# Reviewing a nanobody against serine acetyltransferase

Target, serine acetyltransferase: MSIREEISVIKKNDPSVKSTLEILLTYPGFHAVLNHRLAHFFYRHKLYLLAKILATISRFFTGIEIHPGAKIGRRLFIDHGMGVVIGETAIVGDDVIIFHGVTLGGTGKETGQRHPKVGNHVLLSAHVQVLGPIEIGDYAKIGASAVVLKSIPAHTTAVGIPAKVVKVR

Starting nanobody (VHH): QVQLVESGGGLVQAGGSLRLSCAASRSRFRIWMMGWYRQAPGKQRELVADITYLGIARYADSVKGRFTIARDNAKNTAYLQMNSLKPEDTAVYYCNAEYATDDPIELWGQGTQVTVSS

Backbone model:
Amino acid sequence: MSIREEISVIKKNDPSVKSTLEILLTYPGFHAVLNHRLAHFFYRHKLYLLAKILATISRFFTGIEIHPGAKIGRRLFIDHGMGVVIGETAIVGDDVIIFHGVTLGGTGKETGQRHPKVGNHVLLSAHVQVLGPIEIGDYAKIGASAVVLKSIPAHTTAVGIPAKVVKVR
Amino acid sequence: QVQLVESGGGLVQAGGSLRLSCAASRSRFRIWMMGWYRQAPGKQRELVADITYLGIARYADSVKGRFTIARDNAKNTAYLQMNSLKPEDTAVYYCNAEYATDDPIELWGQGTQVTVSS
């Protein structure tokens, strides 16, 4: 994991960025992802209390909740960030965009993989709710406020409540 | 008010090159994906190439190795460099843009003709 790589992703995703210092000081998604790398390291080494403390501190400052157990790929871009929740068994691939209010949530029982697996290059628009042990395929785009209860094929666009595929690429 | 403006098409001999440009007008929304599709007479529109805002490109098998897609995020412009053109590349080429918004938005250009003579 490289801080340079994470900063590059923000510059590419946000045309309003004026400087690297702006990112370092004011981008909650950058801080949340960076903190999660450390929290996940402690989680993997069974330092659960320390990992949770780090995640709690990050949530306080950023408005973004990422459970230390979540597996987060490279170059995750979280825009705005407030109200994002990513559950313990969630898997997020590389080059994903997540807007504010997105939930990667489970069904309540801890019996293994219970949170979504999000593929590479996925766009999760504002307030998308992805619930259960379902898969969002690579290059999928999920429209704002959609509630995703079933797996979404790669290279598709899904919208609505419940989410339905409306475009195949 | 968002528009896509395509340019760079034309007539070229087989083996030649062309460079297509697609400029998106100013928008408050980020462009998630830009790409090129083509449609030959009597055929369905097919993907030629697309490219994410991070510069990760995807190509149709028929053009891989000959075409290169690039984008300039500062100018909201995508470029398709088409080398080693073949008569079967003759088609109307359409630019497509998908925006990273809280609501699905997709735009198409009006198309530019590319004709490759034998």
């Amino acid at each position: 994991m490289s801080i340079r790589e994470e900063i590059s992703v923000i510059k590419k995703n946000d045309p309003s960025v004026k400087s690297t210092l702006e990112i370092l000081l004011t981008y909650p998604g950058f801080h949340a992802v960076l903190n999660h790398r450390l929290a996940h390291f402690f989680y993997r080494h069974k330092l659960y209390l320390l990992a949770k403390i780090l995640a709690t501190i990050s949530r306080f400052f950023t408005g973004i909740e990422i459970h230390p157990g979540a597996k987060i790929g490279r170059r995750l871009f979280i825009d705005h960030g407030m109200g994002v929740v990513i559950g313990e068994t969630a898997i997020v691939g590389d080059d994903v965009i997540i807007f504010h209010g997105v939930t990667l949530g489970g069904t309540g029982k801890e019996t293994g993989q219970r949170h979504p697996k999000v593929g590479n290059h996925v766009l999760l628009s504002a307030h998308v709710q992805v619930l259960g042990p379902i898969e969002i395929g690579d290059y999928a785009k999920i429209g704002a406020s959609a509630v995703v209860l079933k797996s979404i094929p790669a290279h598709t666009t899904a919208v609505g409540i419940p989410a339905k595929v409306v475009k195949v690429r | 008010q968002v528009q896509l403006v395509e340019s760079g098409g034309g007539l070229v001999q087989a083996g030649g090159s062309l460079r297509l440009s697609c400029a998106a007008s100013r928008s408050r929304f980020r462009i998630w994906m830009m790409g090129w599709y083509r449609q030959a007479p009597g055929k369905q529109r097919e993907l030629v190439a697309d490219i994410t805002y991070l510069g990760i490109a995807r190509y149709a098998d028929s053009v891989k190795g000959r075409f290169t897609i690039a984008r300039d995020n500062a100018k909201n412009t995508a470029y398709l460099q088409m080398n080693s053109l073949k008569p079967e590349d003759t088609a109307v080429y359409y630019c497509n843009a998908e925006y990273a918004t809280d609501d699905p938005i997709e735009l198409w250009g009006q198309g530019t003709q590319v004709t490759v003579s034998s």

The target site spans strands, loops and a helix. It offers hydrophobic surface at Ile97, Phe99, Leu123, Tyr139 and Val159, polar groups at Asn13, His121, Ser125 and His155, an acidic Asp95, and basic residues including Lys141, Lys167 and Arg169.

Numbering runs sequentially along each chain, with no antibody scheme. Every structure and outcome here is a computed prediction, and none is a laboratory measurement. The starting nanobody has no reliable placement on the target, so its contacts are unknown.

## p.Arg58Gln, p.Glu98Asp, p.Ile105Trp and p.Glu106Trp

This variant removes a positive charge from CDR2, and in CDR3 shortens an acid and adds two tryptophans. Computed binding goes down relative to the start. Its placement is also uncertain, so no contact explains the loss.

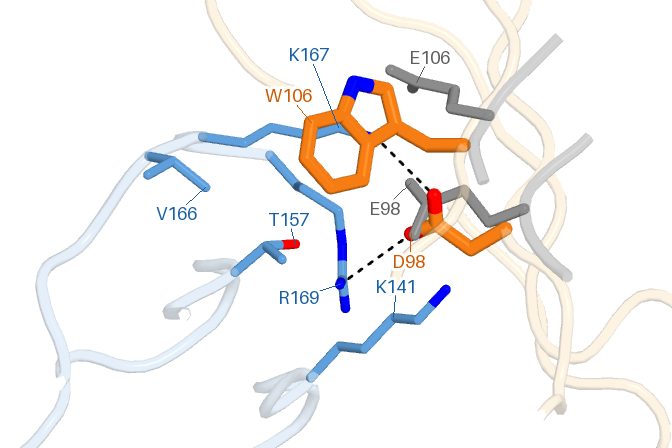
Binder p.Glu98Asp and p.Glu106Trp, with old side chains gray, new ones orange and target residues, including Lys141, Lys167 and Arg169, blue. Each close-up shows one of several predicted models, with close polar atoms joined by dashes; the text goes by what most predictions agree on, which may be fewer bonds.

## p.Arg58Val, p.Asn96Asp and p.Asp103Glu

Valine replaces the CDR2 arginine, while CDR3 gains one acid and has another lengthened. The variant is predicted to bind worse than the start. It is more negative overall, but without a dependable pose the role of charge is unclear.

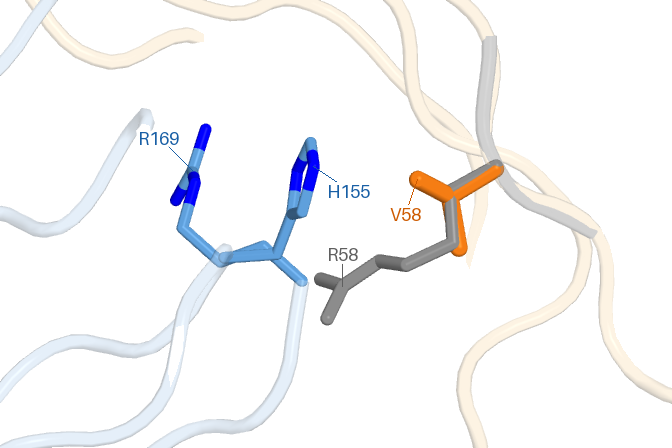
Binder p.Arg58Val with target His155 and Arg169, the old binder overlaid on the new pose.

## p.Tyr53His, p.Arg58Ser and p.Thr101Ile

Two CDR2 side chains shrink, and a CDR3 threonine becomes hydrophobic. A weaker binder than the start is expected. The interface remains unresolved, and the three effects cannot be separated.

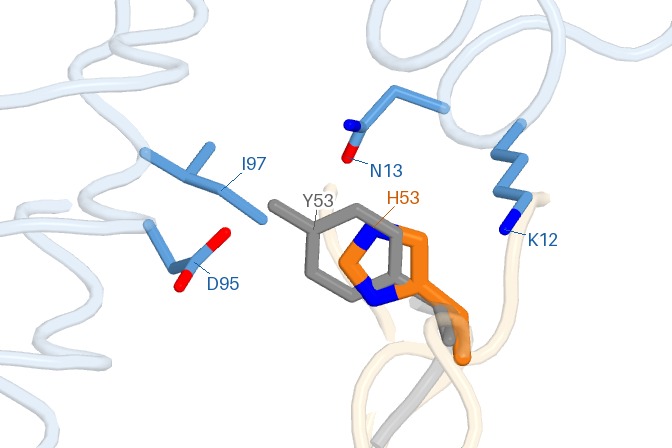
Binder p.Tyr53His with target Lys12, Asn13, Asp95 and Ile97.

## p.Ala100Asp

A small nonpolar CDR3 residue becomes an acid, and computed binding falls below that of the start. Burying a carboxylate can be costly, though no trustworthy structure shows that happening here.

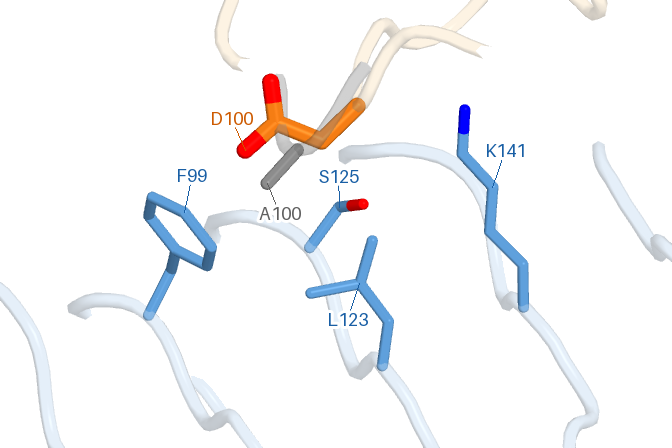
Binder p.Ala100Asp with target Phe99, Leu123, Ser125 and Lys141.

## p.Ile56Leu

This CDR2 substitution moves a branch point while preserving size and hydrophobicity. The variant is predicted to bind worse than the start, for reasons its uncertain placement leaves open.

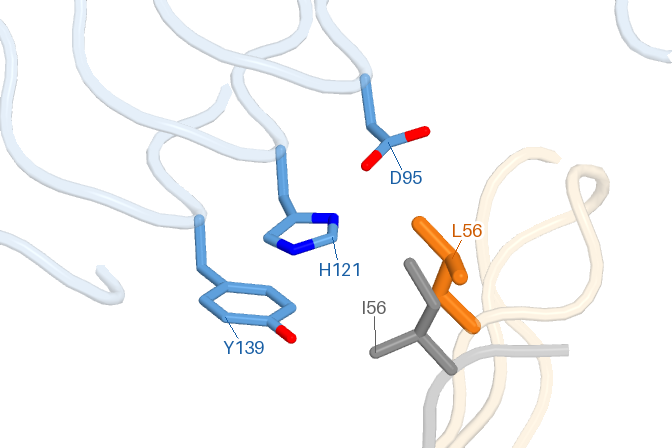
Binder p.Ile56Leu with target Asp95, His121 and Tyr139.

## p.Tyr53Gly, p.Asn96Gln and p.Thr101Ser

CDR2 loses an aromatic side chain, alongside two conservative CDR3 substitutions. Computed binding is essentially unchanged. No clear pose emerges, and the start remains the best design so far.

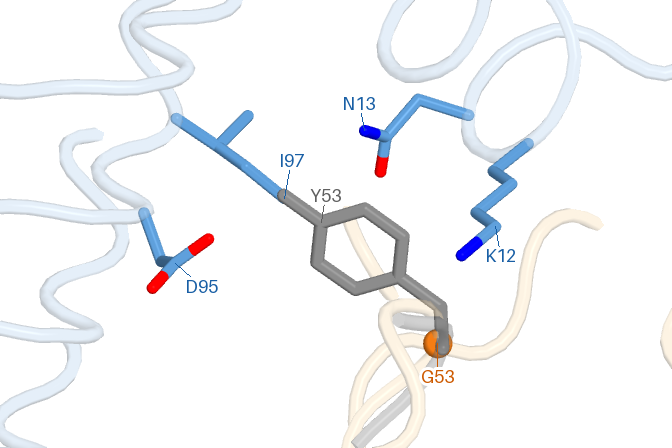
Binder p.Tyr53Gly with target Lys12, Asn13, Asp95 and Ile97.

## p.Met33Val, p.Ala100Gly and p.Thr101Ser

One CDR1 residue and two CDR3 residues all become smaller. The result is expected to be a weaker binder than the start. Lost packing or a looser loop could contribute, but there are no reliable contacts to support either idea.

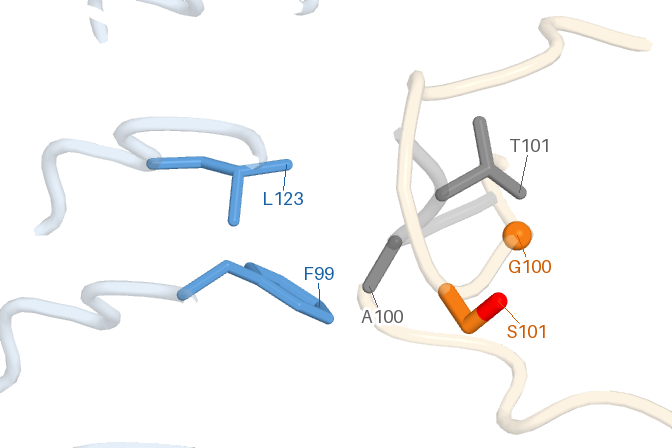
Binder p.Thr101Ser and p.Ala100Gly with target Phe99 and Leu123.

## p.Leu54Pro

Proline replaces a CDR2 leucine, and computed binding goes down against the start. Proline restricts the backbone and removes its amide hydrogen, which may disturb this loop, although the pose is too doubtful to tell.

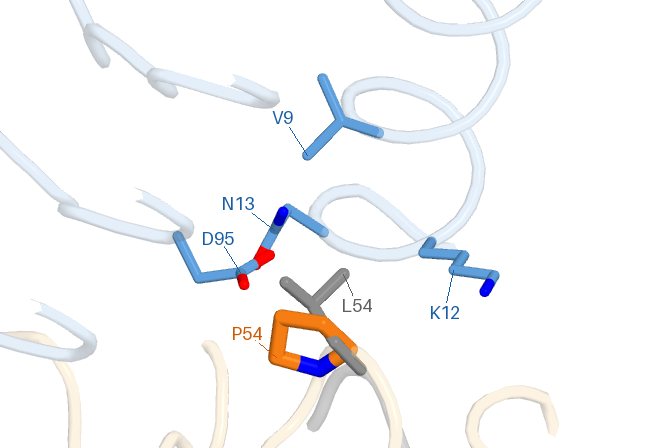
Binder p.Leu54Pro with target Val9, Lys12, Asn13 and Asp95.

## p.Arg30His, p.Arg58Leu and p.Pro104Asn

CDR1 and CDR2 each give up an arginine, and CDR3 gives up a proline. This variant is predicted to bind worse than the start. With no settled interface, no individual substitution can be blamed.

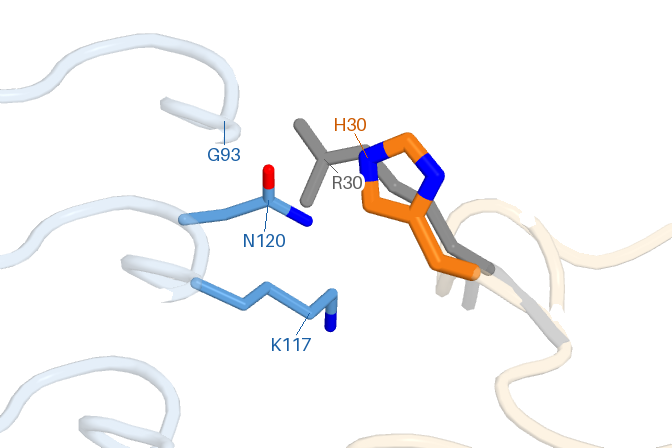
Binder p.Arg30His with target Gly93, Lys117 and Asn120, the old binder overlaid on the new pose.

## p.Arg30Tyr

A neutral aromatic ring replaces the flexible, charged CDR1 side chain. Relative to the start, computed binding drops. Arginine appears preferable here, but neither model is firm enough to show why.

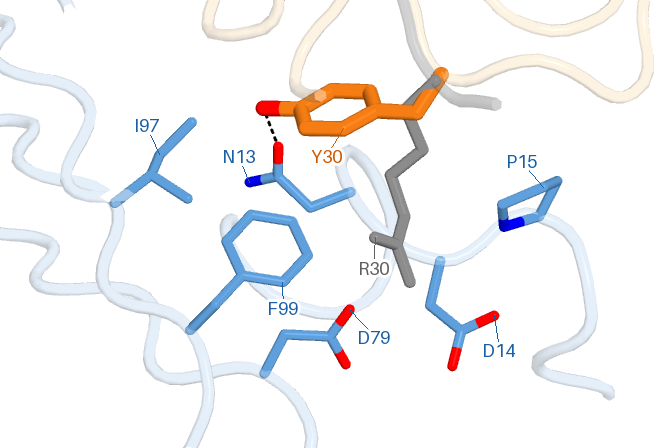
Binder p.Arg30Tyr with target Asn13, Asp14, Pro15 and Phe99.

## p.Ala100Pro

A CDR3 alanine becomes a conformationally restricted proline. The expected result is a weaker binder, again with no credible placement to explain it. The unchanged start is still the best design so far.

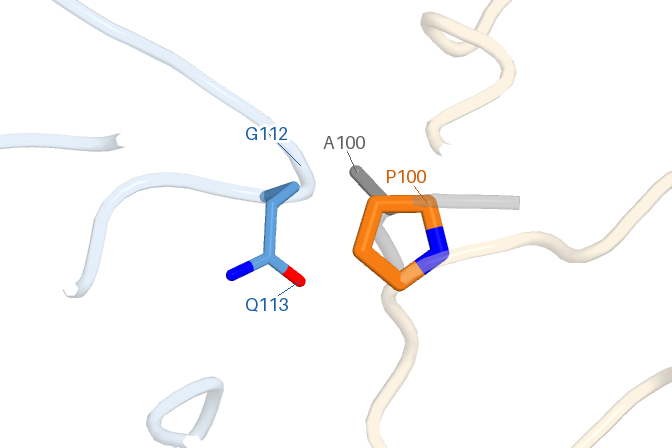
Binder p.Ala100Pro with target Gly112 and Gln113, the old binder overlaid on the new pose.

## p.Tyr53Ser

The CDR2 tyrosine, whose partners are unknown, gives way to a much shorter side chain that also bears a hydroxyl. Computed binding goes up, and this becomes the best design so far.

The nanobody now has a well-defined pose, in which its Ser53 hydrogen-bonds to target Asn13. A plausible reading is that tyrosine is too bulky here, whereas serine fits and supplies a polar partner. The earlier glycine variant suggests that removing bulk may not be enough, though its other substitutions blur the comparison.

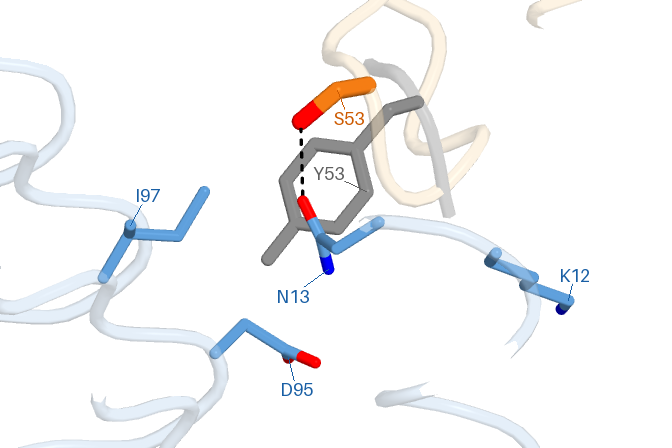
Binder p.Tyr53Ser with target Lys12, Asn13, Asp95 and Ile97.

## p.Ala100Ile, p.Asp102Pro and p.Ile105Leu

In the Ser53 design, binder Ala100 rests against target Phe99, and its backbone hydrogen-bonds to Ser125. Binder Asp102 grazes target Gly143, Ala144 and Val159, while the backbone of binder Ile105 bonds to target Lys141.

With all three replaced, the variant is predicted to bind worse. Its pose becomes uncertain. Proline might distort a loop that binds through its backbone, but this variant does not isolate any one substitution.

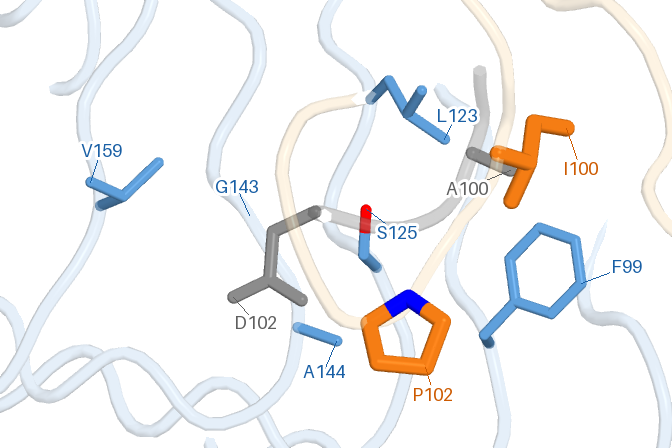
Binder p.Ala100Ile and p.Asp102Pro with target Phe99, Ser125, Ala144 and Val159.

## p.Glu106Ile

Binder Glu106 lies against target Lys167 and forms a salt bridge with it. With isoleucine in its place, computed binding falls sharply from that of the Ser53 design. The nanobody can no longer be placed reliably. Isoleucine cannot pair with the lysine's charge, which suggests that the salt bridge helps anchor CDR3.

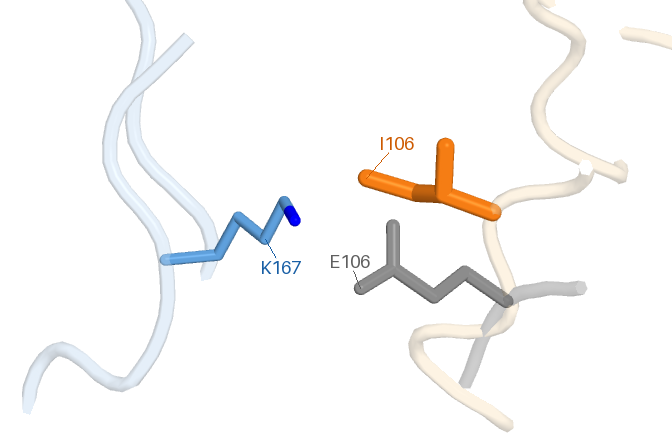
Binder p.Glu106Ile with target Lys167.

## p.Ile56Leu, p.Arg58Phe, p.Ala100Ser and p.Asp102Gly

Binder Ile56 contacts target His121 and Tyr139. Binder Arg58 lies against target His155 and hydrogen-bonds both to it and to the backbone of Arg169. In CDR3, Ala100 meets target Phe99 and Ser125, and Asp102 skims the target around Ala144.

The variant is expected to be a much weaker binder than the Ser53 design, and it has no dependable pose. Phenylalanine cannot reproduce the arginine's hydrogen bonds, which is one possible cause among four simultaneous changes.

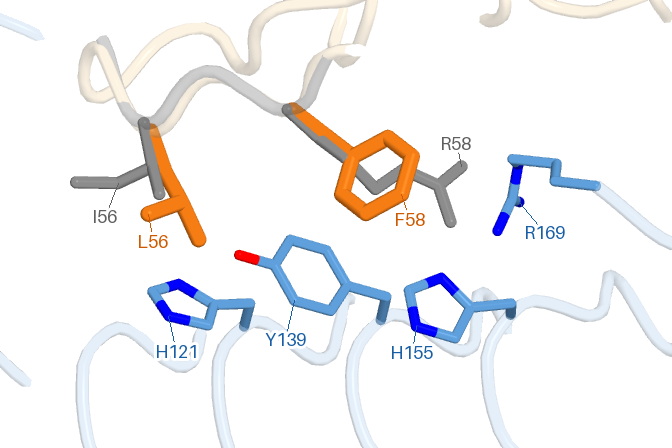
Binder p.Arg58Phe and p.Ile56Leu with target His121, Tyr139, His155 and Arg169, the variant overlaid on the earlier design's pose.

## p.Arg58Leu

Here binder Arg58, the partner of target His155 and Arg169, changes alone. The variant is predicted to bind far worse, so the Ser53 design stays the best so far. The defined pose is lost. Leucine offers nonpolar surface but lacks arginine's reach, charge and hydrogen-bond donors, so some of these probably matter here.

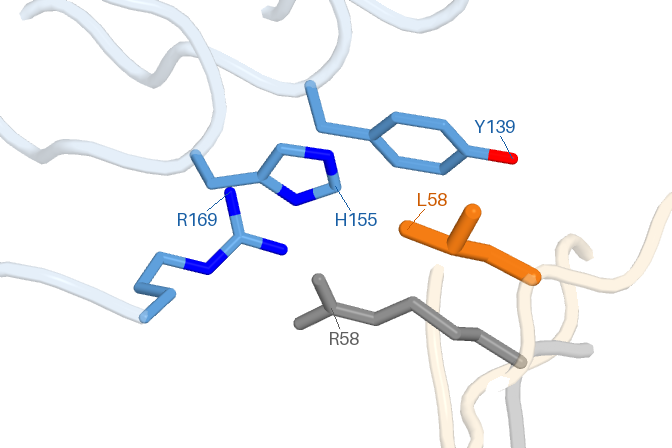
Binder p.Arg58Leu with target Tyr139, His155 and Arg169.

## p.Ile56Thr, p.Thr101Arg and p.Asp102Gly

Binder Ile56 sits against target His121 and Tyr139, and the backbone of binder Thr101 hydrogen-bonds to target Lys141. Binder Asp102 only brushes target Gly143, Ala144 and Val159. Computed binding rises, and all three substitutions join Ser53 in the best design so far.

Binder Thr56 keeps the contact with target His121 but loses Tyr139. The backbone of binder Arg101 bonds to target Ser125 as well as Lys141, and binder Gly102 forms a backbone-to-backbone hydrogen bond with target Ala144. Elsewhere, binder Leu54 gains contact with target Val9, and the backbone of binder Asp103 bonds to target Lys141. In exchange, binder Asn96 loses its hydrogen bond to target Lys167, and binder Glu98 loses its bond to target Thr157 and its packing against Lys167.

Glycine's flexibility may let CDR3 settle closer to the target backbone. However, it also appears in an earlier variant predicted to bind far worse, so the gain belongs to the combination.

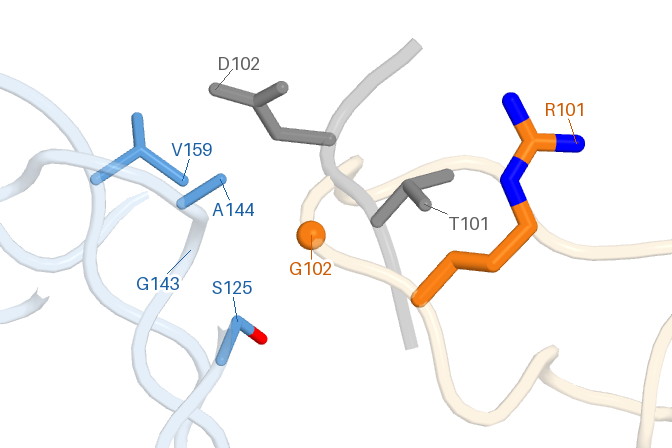
Binder p.Asp102Gly and p.Thr101Arg with target Ser125, Gly143, Ala144 and Val159.

## p.Ser53Asp, p.Leu54Arg, p.Tyr99Phe and p.Ala100Ile

In CDR2, Ser53 hydrogen-bonds to target Asn13, and Leu54 lies against target Val9, Lys12 and Asp95. In CDR3, the Tyr99 backbone bonds to target Lys141, while Ala100 now makes only glancing contact with target Phe99 and Leu123. This variant is predicted to bind far better than the best design so far, and all four substitutions are kept.

Binder Arg54 forms a salt bridge with target Asp95 and hydrogen-bonds to the backbone of target Arg75, although this brings two positive charges close together. Binder Ile100 nestles against target Ile97 and Phe99. Binder Phe99 retains the backbone bond, which needs no tyrosine hydroxyl. Binder Asp53 gives up the serine's hydrogen bond and only lightly meets target Asn13 and Ile97. Elsewhere, binder Trp32 gains packing against target Tyr139 and Ala140, while binder Asn73 loses its bond to the backbone of target Lys12.

The new charge pair and fuller hydrophobic packing are plausible sources of the gain, but neither is tested alone. Isoleucine at binder position 100 also occurs in the discarded variant containing Pro102, so any benefit may depend on the surrounding loop.

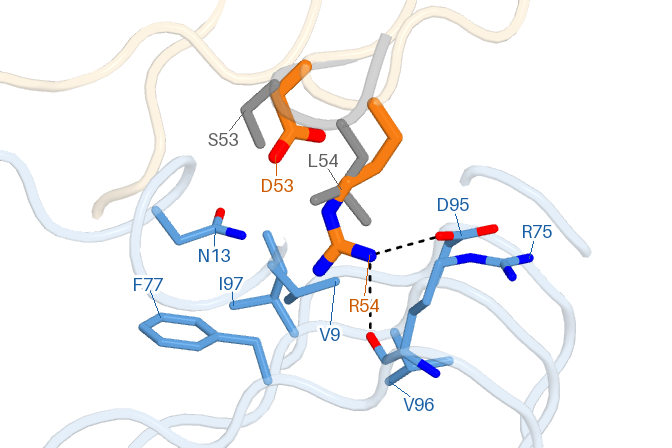
Binder p.Leu54Arg and p.Ser53Asp with target Asn13, Arg75, Asp95 and Ile97.

## The resulting design

The last variant is the best overall and is predicted to bind far better than the start, with a confidently modelled interface. It carries p.Tyr53Asp, p.Leu54Arg, p.Ile56Thr, p.Tyr99Phe, p.Ala100Ile, p.Thr101Arg and p.Asp102Gly.

Final nanobody: QVQLVESGGGLVQAGGSLRLSCAASRSRFRIWMMGWYRQAPGKQRELVADITDRGTARYADSVKGRFTIARDNAKNTAYLQMNSLKPEDTAVYYCNAEFIRGDPIELWGQGTQVTVSS

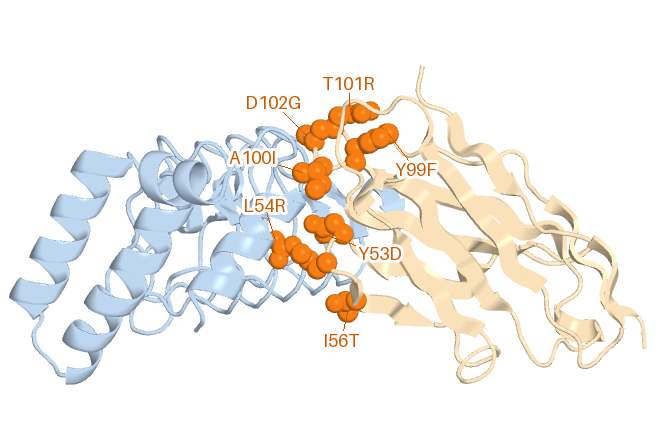
The whole final complex, with the target pale blue, the binder pale orange and side chains that differ from the start as orange spheres.

## What this target wants from a binder

The predictions most clearly favor keeping two charged binder residues: Arg58, reaching target His155 and the Arg169 backbone, and Glu106, paired with target Lys167. A single hydrophobic replacement at either greatly lowers computed binding. The final model adds further charge matching, with binder Arg54 against target Asp95 and binder Glu98 against target Lys167 and Arg169.

In CDR3, the predictions favor a backbone that can hydrogen-bond to target Lys141, through binder positions 99, 101 and 103, and to target Ala144, through Gly102. Nonpolar side chains accompany these bonds, with binder Ile100 on target Ile97 and Phe99, and binder Pro104 on target Val159.

In CDR1, the favored design uses Arg30 to hydrogen-bond to target Asn13 and the Lys12 backbone, and the broad ring of Trp32 to cover the target around Leu123 and Tyr139. In CDR2, Thr52 and Thr56 meet target Tyr139 and His121 respectively, and a small polar residue appears to suit position 53, with serine over tyrosine the only isolated evidence.

Besides the loss of Arg58 or Glu106, the predictions disfavor tyrosine at binder position 30, proline at 54, leucine at 56, and aspartate or proline at 100. Those cautions come from designs without a reliable pose, so they may not carry over to the final interface.